User: An aspartate on one helix of my target, an immunity repressor, meets both an arginine and a tyrosine of a nanobody. What surrounds it?

Target: MTAQGMTIYEPFTLGRLIKNLRDLPPDTKVRGLDGIVHSYRGWYERNATTPTGLVNTAGDLADFYQSDIGETMGGWKGGDYIISADELIYYADYGDSGPLIIGLEPTEDDGTYTPVLLADRHYLL

Starting nanobody: QVQLQESGGGLVQPGGSLRLSCIASGRSIDDYFMGWFRQVPGKERTFVSGIRPGGIKTYYVNSVKGRFTISRDRAKNTVYLQMNSLKPEDTAVYYCAAIDTSKSPYYWGQGTQVTVSS

Structure prediction before any mutation:
Amino acid sequence: MTAQGMTIYEPFTLGRLIKNLRDLPPDTKVRGLDGIVHSYRGWYERNATTPTGLVNTAGDLADFYQSDIGETMGGWKGGDYIISADELIYYADYGDSGPLIIGLEPTEDDGTYTPVLLADRHYLL
Amino acid sequence: QVQLQESGGGLVQPGGSLRLSCIASGRSIDDYFMGWFRQVPGKERTFVSGIRPGGIKTYYVNSVKGRFTISRDRAKNTVYLQMNSLKPEDTAVYYCAAIDTSKSPYYWGQGTQVTVSS
């Protein structure tokens, strides 16, 4: 919680997620991300990544997400779209609603990083 | 829904090779991100390699890049992991996974033991 009870978070694009992962030591443990991008709720240009309990390193995750950029994917409603670093990234299964990713922070218990989700915070964007 | 059966594990000397197979039934492997994971007793299950649904895009963690190759045979509904230049640190139970991008849970096989020992 910040002074005055407000903290301003800037929502992550896929590119910002990659940058934040690369800013960490490459062998830093990150729980909750698998490096796989899919569309958000059939919205052709929006990114999502599936919630998971798996642990990967920041370096591997950054490489995986980076390698998705520029790939062409088929949309559920037909048509193709290109995975873009400039679009926001949601934390959701394919076809489901889910929160925006707004950060990466170490956990209190073991220092493993996890995504910070809009739904877990009482903050303005 | 999808069922996965791994095979091909065993005991090999360092520098040796093994080929793991993952036969899927119930659903096509083209419906899933298909992955290989491994687990050492007392540690968390970790990603090794994967292949995107319907595509040719493959993923490898840095510790296996250049040594392991994931591939698929769509006619046999099977995913393979060719493991070359094996090291003692590759010793683990290897699991095949199908990751349905339309649902949360990963679908797992039962695992196959790989032991690399001099």

Advisor: That is target D68, contacted by binder R52 and Y59 in CDR2. The nanobody's framework lies against target L54, D60 and F64, while CDR3 reaches target D93 and Y94. Numbering is sequential along each chain, not an antibody scheme. All structures and binding effects here are inferred by computation, not observed. Each candidate is compared with the reference, the best design so far.

User: What does R52K do?

Advisor: Binder R52 forms a salt bridge with target D68 and a hydrogen bond to the backbone of target V37. Lysine is disfavored by the calculation, and no reliable pose emerges. Positive charge alone seems insufficient.

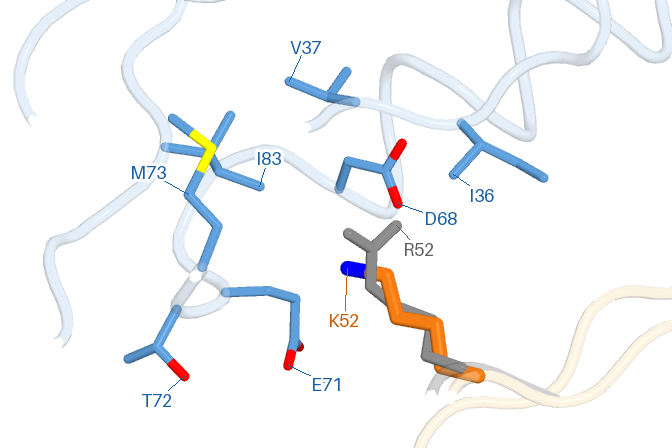
R52K, with the old side chain gray, the new one orange, and target residues including V37 and D68 blue. The close-ups each come from a single predicted structure, whose polar contacts are dashed; the text counts only contacts that most of the models share.

User: And R52H?

Advisor: Histidine replaces the same link to target V37 and D68, and comes out behind in the prediction. Its placement is uncertain, but a shorter, mostly neutral side chain probably cannot serve both partners.

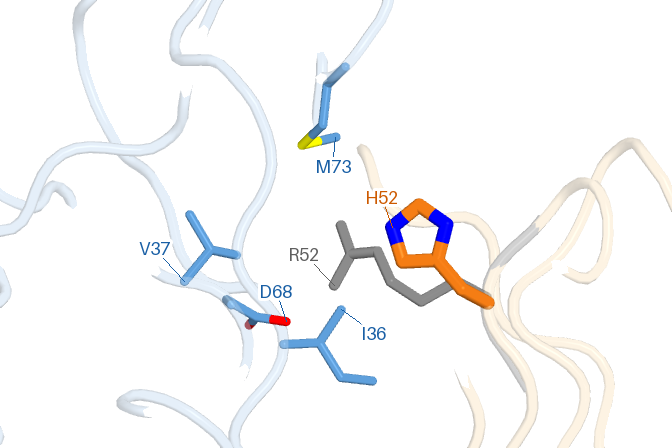
R52H laid onto the earlier design's pose, near target I36, V37, D68 and M73.

User: What about Y59W?

Advisor: Binder Y59 rests against target F64 and D68 and hydrogen-bonds to the latter. The mutation is predicted to be damaging. No dependable pose results; tryptophan may be unable to put its donor where the hydroxyl sits.

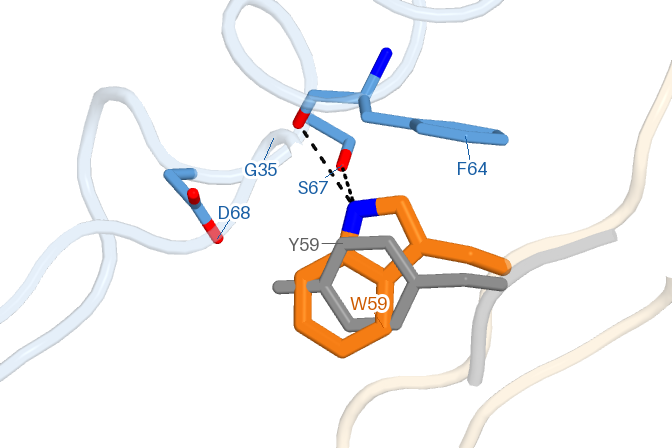
Y59W beside target G35, F64, S67 and D68.

User: How does Y106W fare in CDR3?

Advisor: Binder Y106 hydrogen-bonds to target D34 and leans on target L54. The calculation disfavors tryptophan and leaves the pose unsettled. Extra bulk or the missing hydroxyl could be responsible.

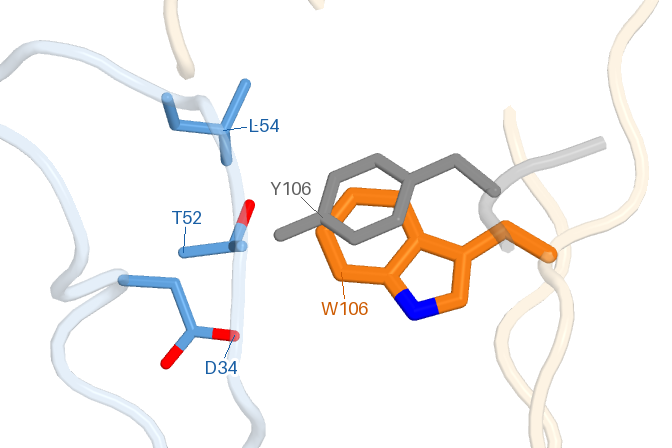
Y106W with target D34, T52 and L54.

User: And Y106F?

Advisor: This keeps the ring that meets target L54 but removes the hydroxyl facing target D34. It also comes out behind, without a trustworthy pose. Together, the two mutations suggest that the hydroxyl matters.

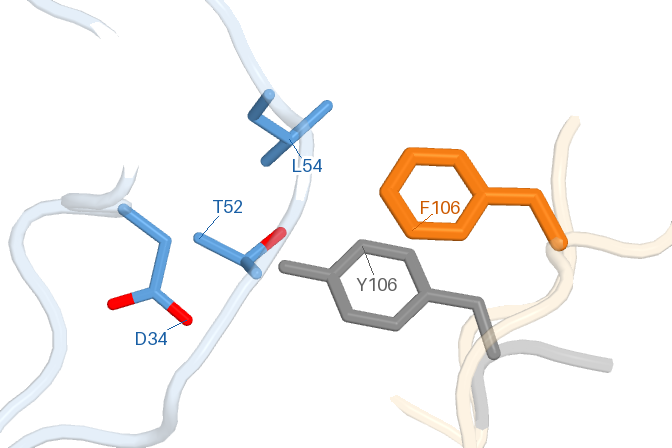
Y106F with target D34, T52 and L54.

User: What happens with S102G?

Advisor: Binder S102, in CDR3, sits against target Y94. Glycine is favored by the calculation, so this candidate becomes the reference. G102 only grazes target T50, D93 and Y94. Elsewhere, binder K57 and N62 gain hydrogen bonds to target S67 and D63, respectively, while binder E44 loses contact with target V55 and binder T101 loses its backbone bond to target Y94. Glycine's small size or flexibility may let the nanobody settle differently.

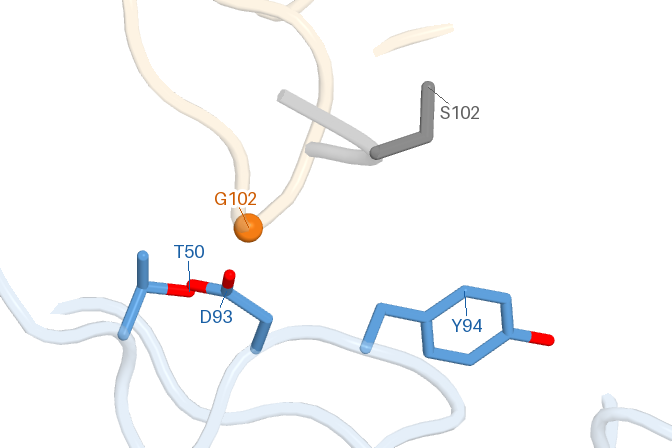
S102G, with the old binder laid onto the new pose, near target T50, D93 and Y94.

User: With that carried forward, what about R52I?

Advisor: Isoleucine replaces the arginine that ties target V37 to D68, and is predicted to be severely damaging. The complex cannot be placed with confidence. Presumably a hydrocarbon fails because it can make neither polar interaction.

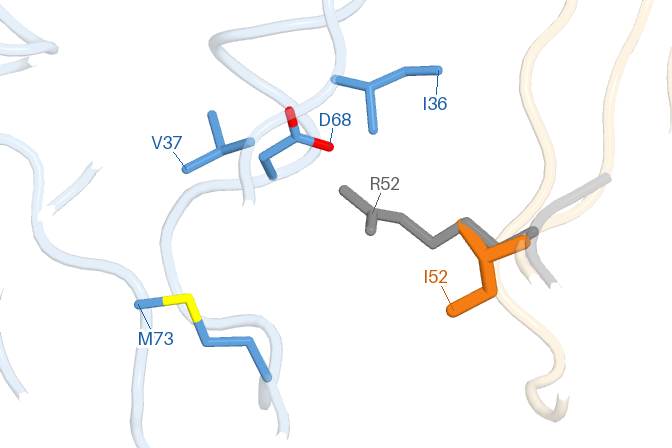
R52I near target I36, V37, D68 and M73.

User: What does K57Q do in CDR2?

Advisor: Binder K57 lies along target S67, hydrogen-bonding to its side chain and backbone. Glutamine falls behind in the prediction. It rests on target E71 instead, and binder T101 picks up target H38, apparently too little compensation for the lost bonds.

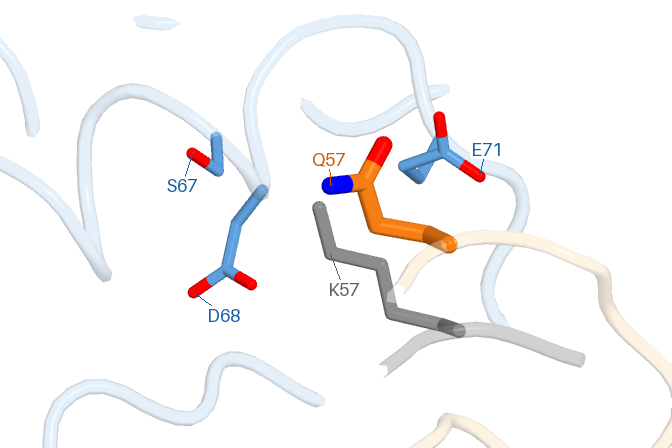
K57Q beside target S67, D68 and E71.

User: And K57R?

Advisor: This preserves the charge of the lysine engaging target S67. The calculation disfavors it. Arginine keeps the bond to that backbone and forms a salt bridge with target E71, but loses the bond to the serine's side chain, which may count for more.

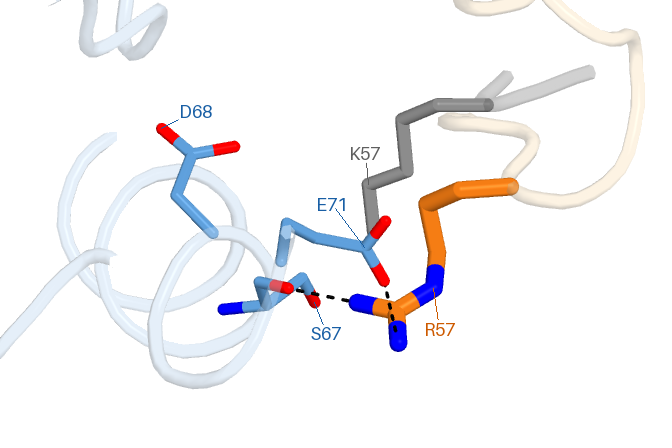
K57R beside target S67, D68 and E71.

User: How about T101Q?

Advisor: In the reference, binder T101 of CDR3 just brushes target Y94. Glutamine comes out far ahead in the prediction and joins S102G in the new reference. It lies against Y94, probably because its longer side chain reaches the aromatic ring more easily.

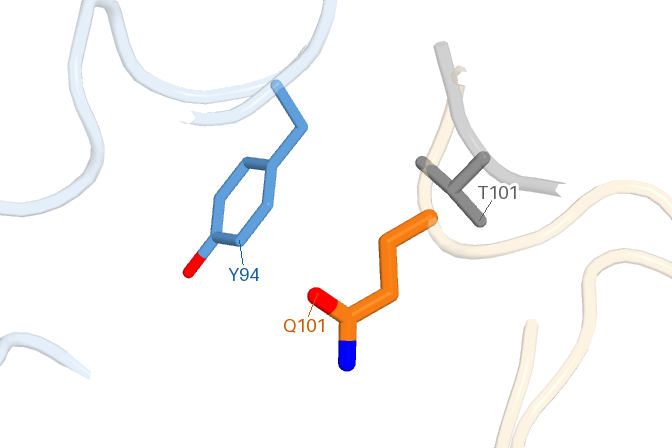
T101Q next to target Y94.

User: What does G102D do?

Advisor: Binder G102 now makes a backbone hydrogen bond to target T50. Aspartate is strongly disfavored by the calculation. That bond disappears, leaving only glancing contact with target D93 and Y94. A side chain may restrict the loop, and this one also brings negative charge near D93.

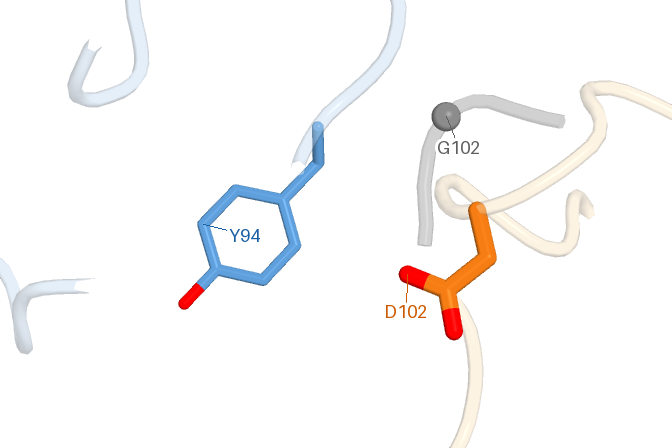
G102D, with the old binder laid onto the new pose, next to target Y94.

User: What about K57N?

Advisor: Binder K57 currently touches target S67 and E71, hydrogen-bonding to the serine. The prediction puts asparagine far behind. It bonds to E71 and the S67 backbone, while binder V61, K65 and Y106 gain contacts with target F64, D63 and D34, respectively. The bond to the serine's side chain is lost, but the contacts hardly explain so large a drop.

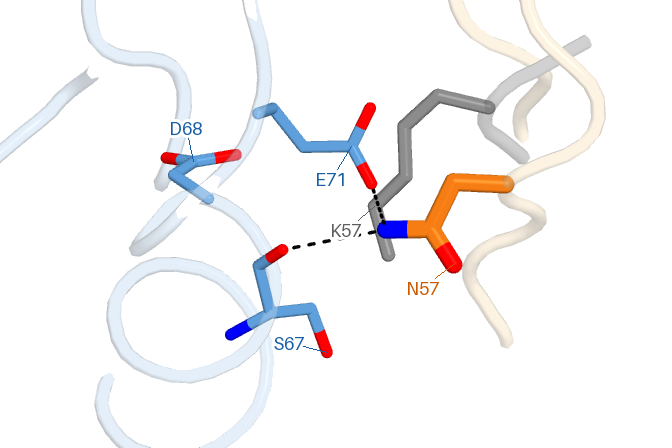
K57N beside target S67, D68 and E71.

User: And P105K?

Advisor: Binder P105, in CDR3, has no persistent contact with the target. Lysine is predicted to be advantageous and is carried into the reference. It has no steady partner either, but binder Q101 gains a backbone-to-backbone hydrogen bond with target Y94, binder S104 bonds to the backbone of target P51, and binder Y59 reaches target I36. The effect looks indirect, perhaps from releasing proline's constraint on the loop.

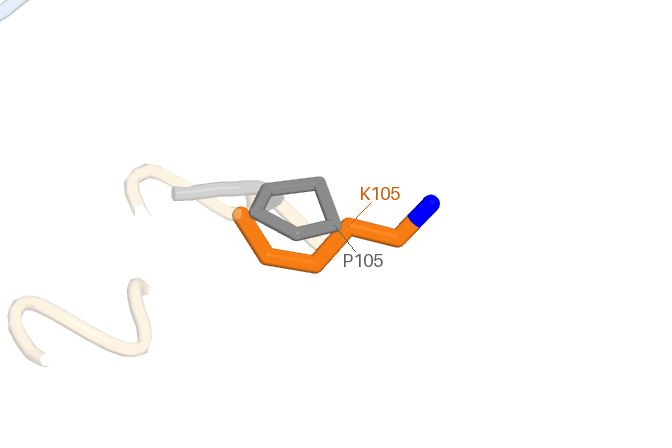
P105K, with no target residue close enough to be drawn.

User: How does Y59F fare?

Advisor: Binder Y59 now contacts target I36, F64 and D68, with its hydroxyl bonded to D68. The calculation heavily disfavors phenylalanine and yields no convincing pose. Since only the hydroxyl is removed, that hydrogen bond is probably central.

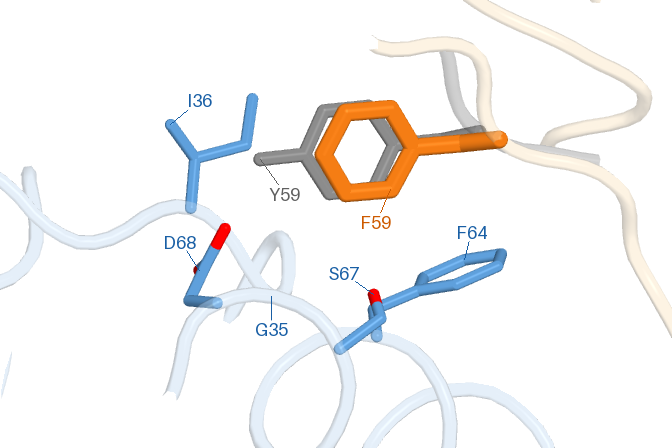
Y59F among target residues including I36, F64 and D68.

User: What about G102Y?

Advisor: Binder G102 only skims target D93 and Y94 in this reference. Tyrosine comes out far behind in the prediction. It does press against Y94, but that contact seems not to repay the loss of glycine's compactness or flexibility.

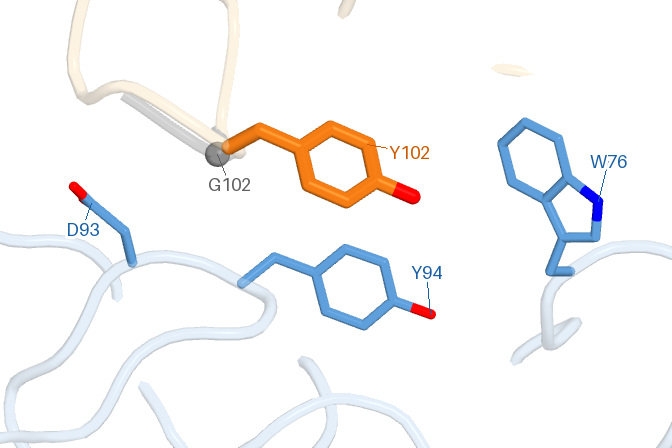
G102Y near target W76, D93 and Y94.

User: And Y59V?

Advisor: Valine removes both the ring against target I36 and F64 and the hydroxyl bonded to target D68. It is predicted to be very damaging, with no well-defined pose. A short, nonpolar branch likely fills neither role.

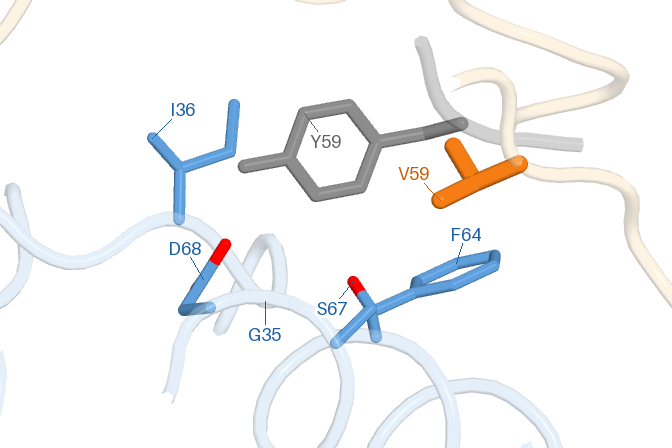
Y59V among target residues including I36, F64 and D68.

User: What happens with K57L?

Advisor: Leucine replaces the lysine that bonds to target S67 and lies against target E71. This candidate is strongly disfavored by the calculation. L57 scarcely reaches target S67, D68 or E71. Binder K65 gains a salt bridge to target D63, but binder S104 loses its bond to target P51. This polar patch appears to suit lysine's long reach and amine tip.

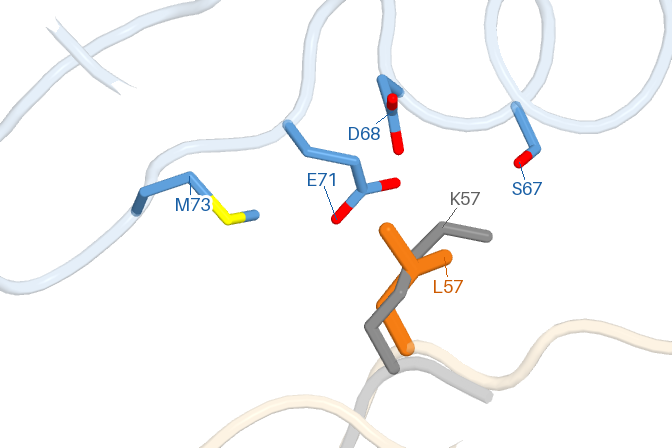
K57L beside target S67, D68, E71 and M73.

User: Which design is best overall?

Advisor: S102G+T101Q+P105K comes out far ahead of the start in the prediction, with a confidently modelled interface.

Its sequence: QVQLQESGGGLVQPGGSLRLSCIASGRSIDDYFMGWFRQVPGKERTFVSGIRPGGIKTYYVNSVKGRFTISRDRAKNTVYLQMNSLKPEDTAVYYCAAIDQGKSKYYWGQGTQVTVSS

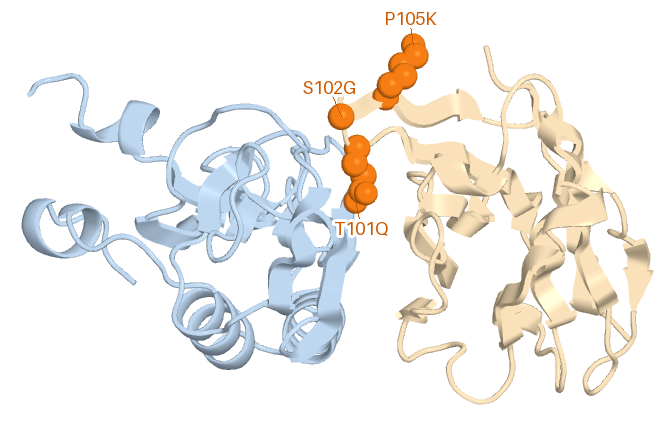
The whole final complex, with the target pale blue, the binder pale orange and the mutated side chains as orange spheres.

User: So what does this target want from a binder?

Advisor: The predictions favor precise polar chemistry in CDR2: arginine at 52 to span target D68 and the V37 backbone, tyrosine at 59 to bond to D68 while covering I36 and F64, and lysine at 57 to reach S67.

In CDR3, they favor glutamine at 101 beside target Y94, glycine at 102, and lysine over proline at 105, probably for loop shape. Tyrosine is preferred at 106, where it ends up against target L54 and bonded to T52.

Other modelled contacts are untested by mutation. Binder F33, F37 and F47 cover target I36, L54 and F64, respectively; binder E44 pairs with target R31; binder N62 bonds to target D60 and D63; and binder S104 bonds to target P51 and D93.

The predictions argue against bulk or negative charge at binder position 102, against removing the hydroxyl at 59 or 106, and against even charge-preserving swaps at 52 and 57.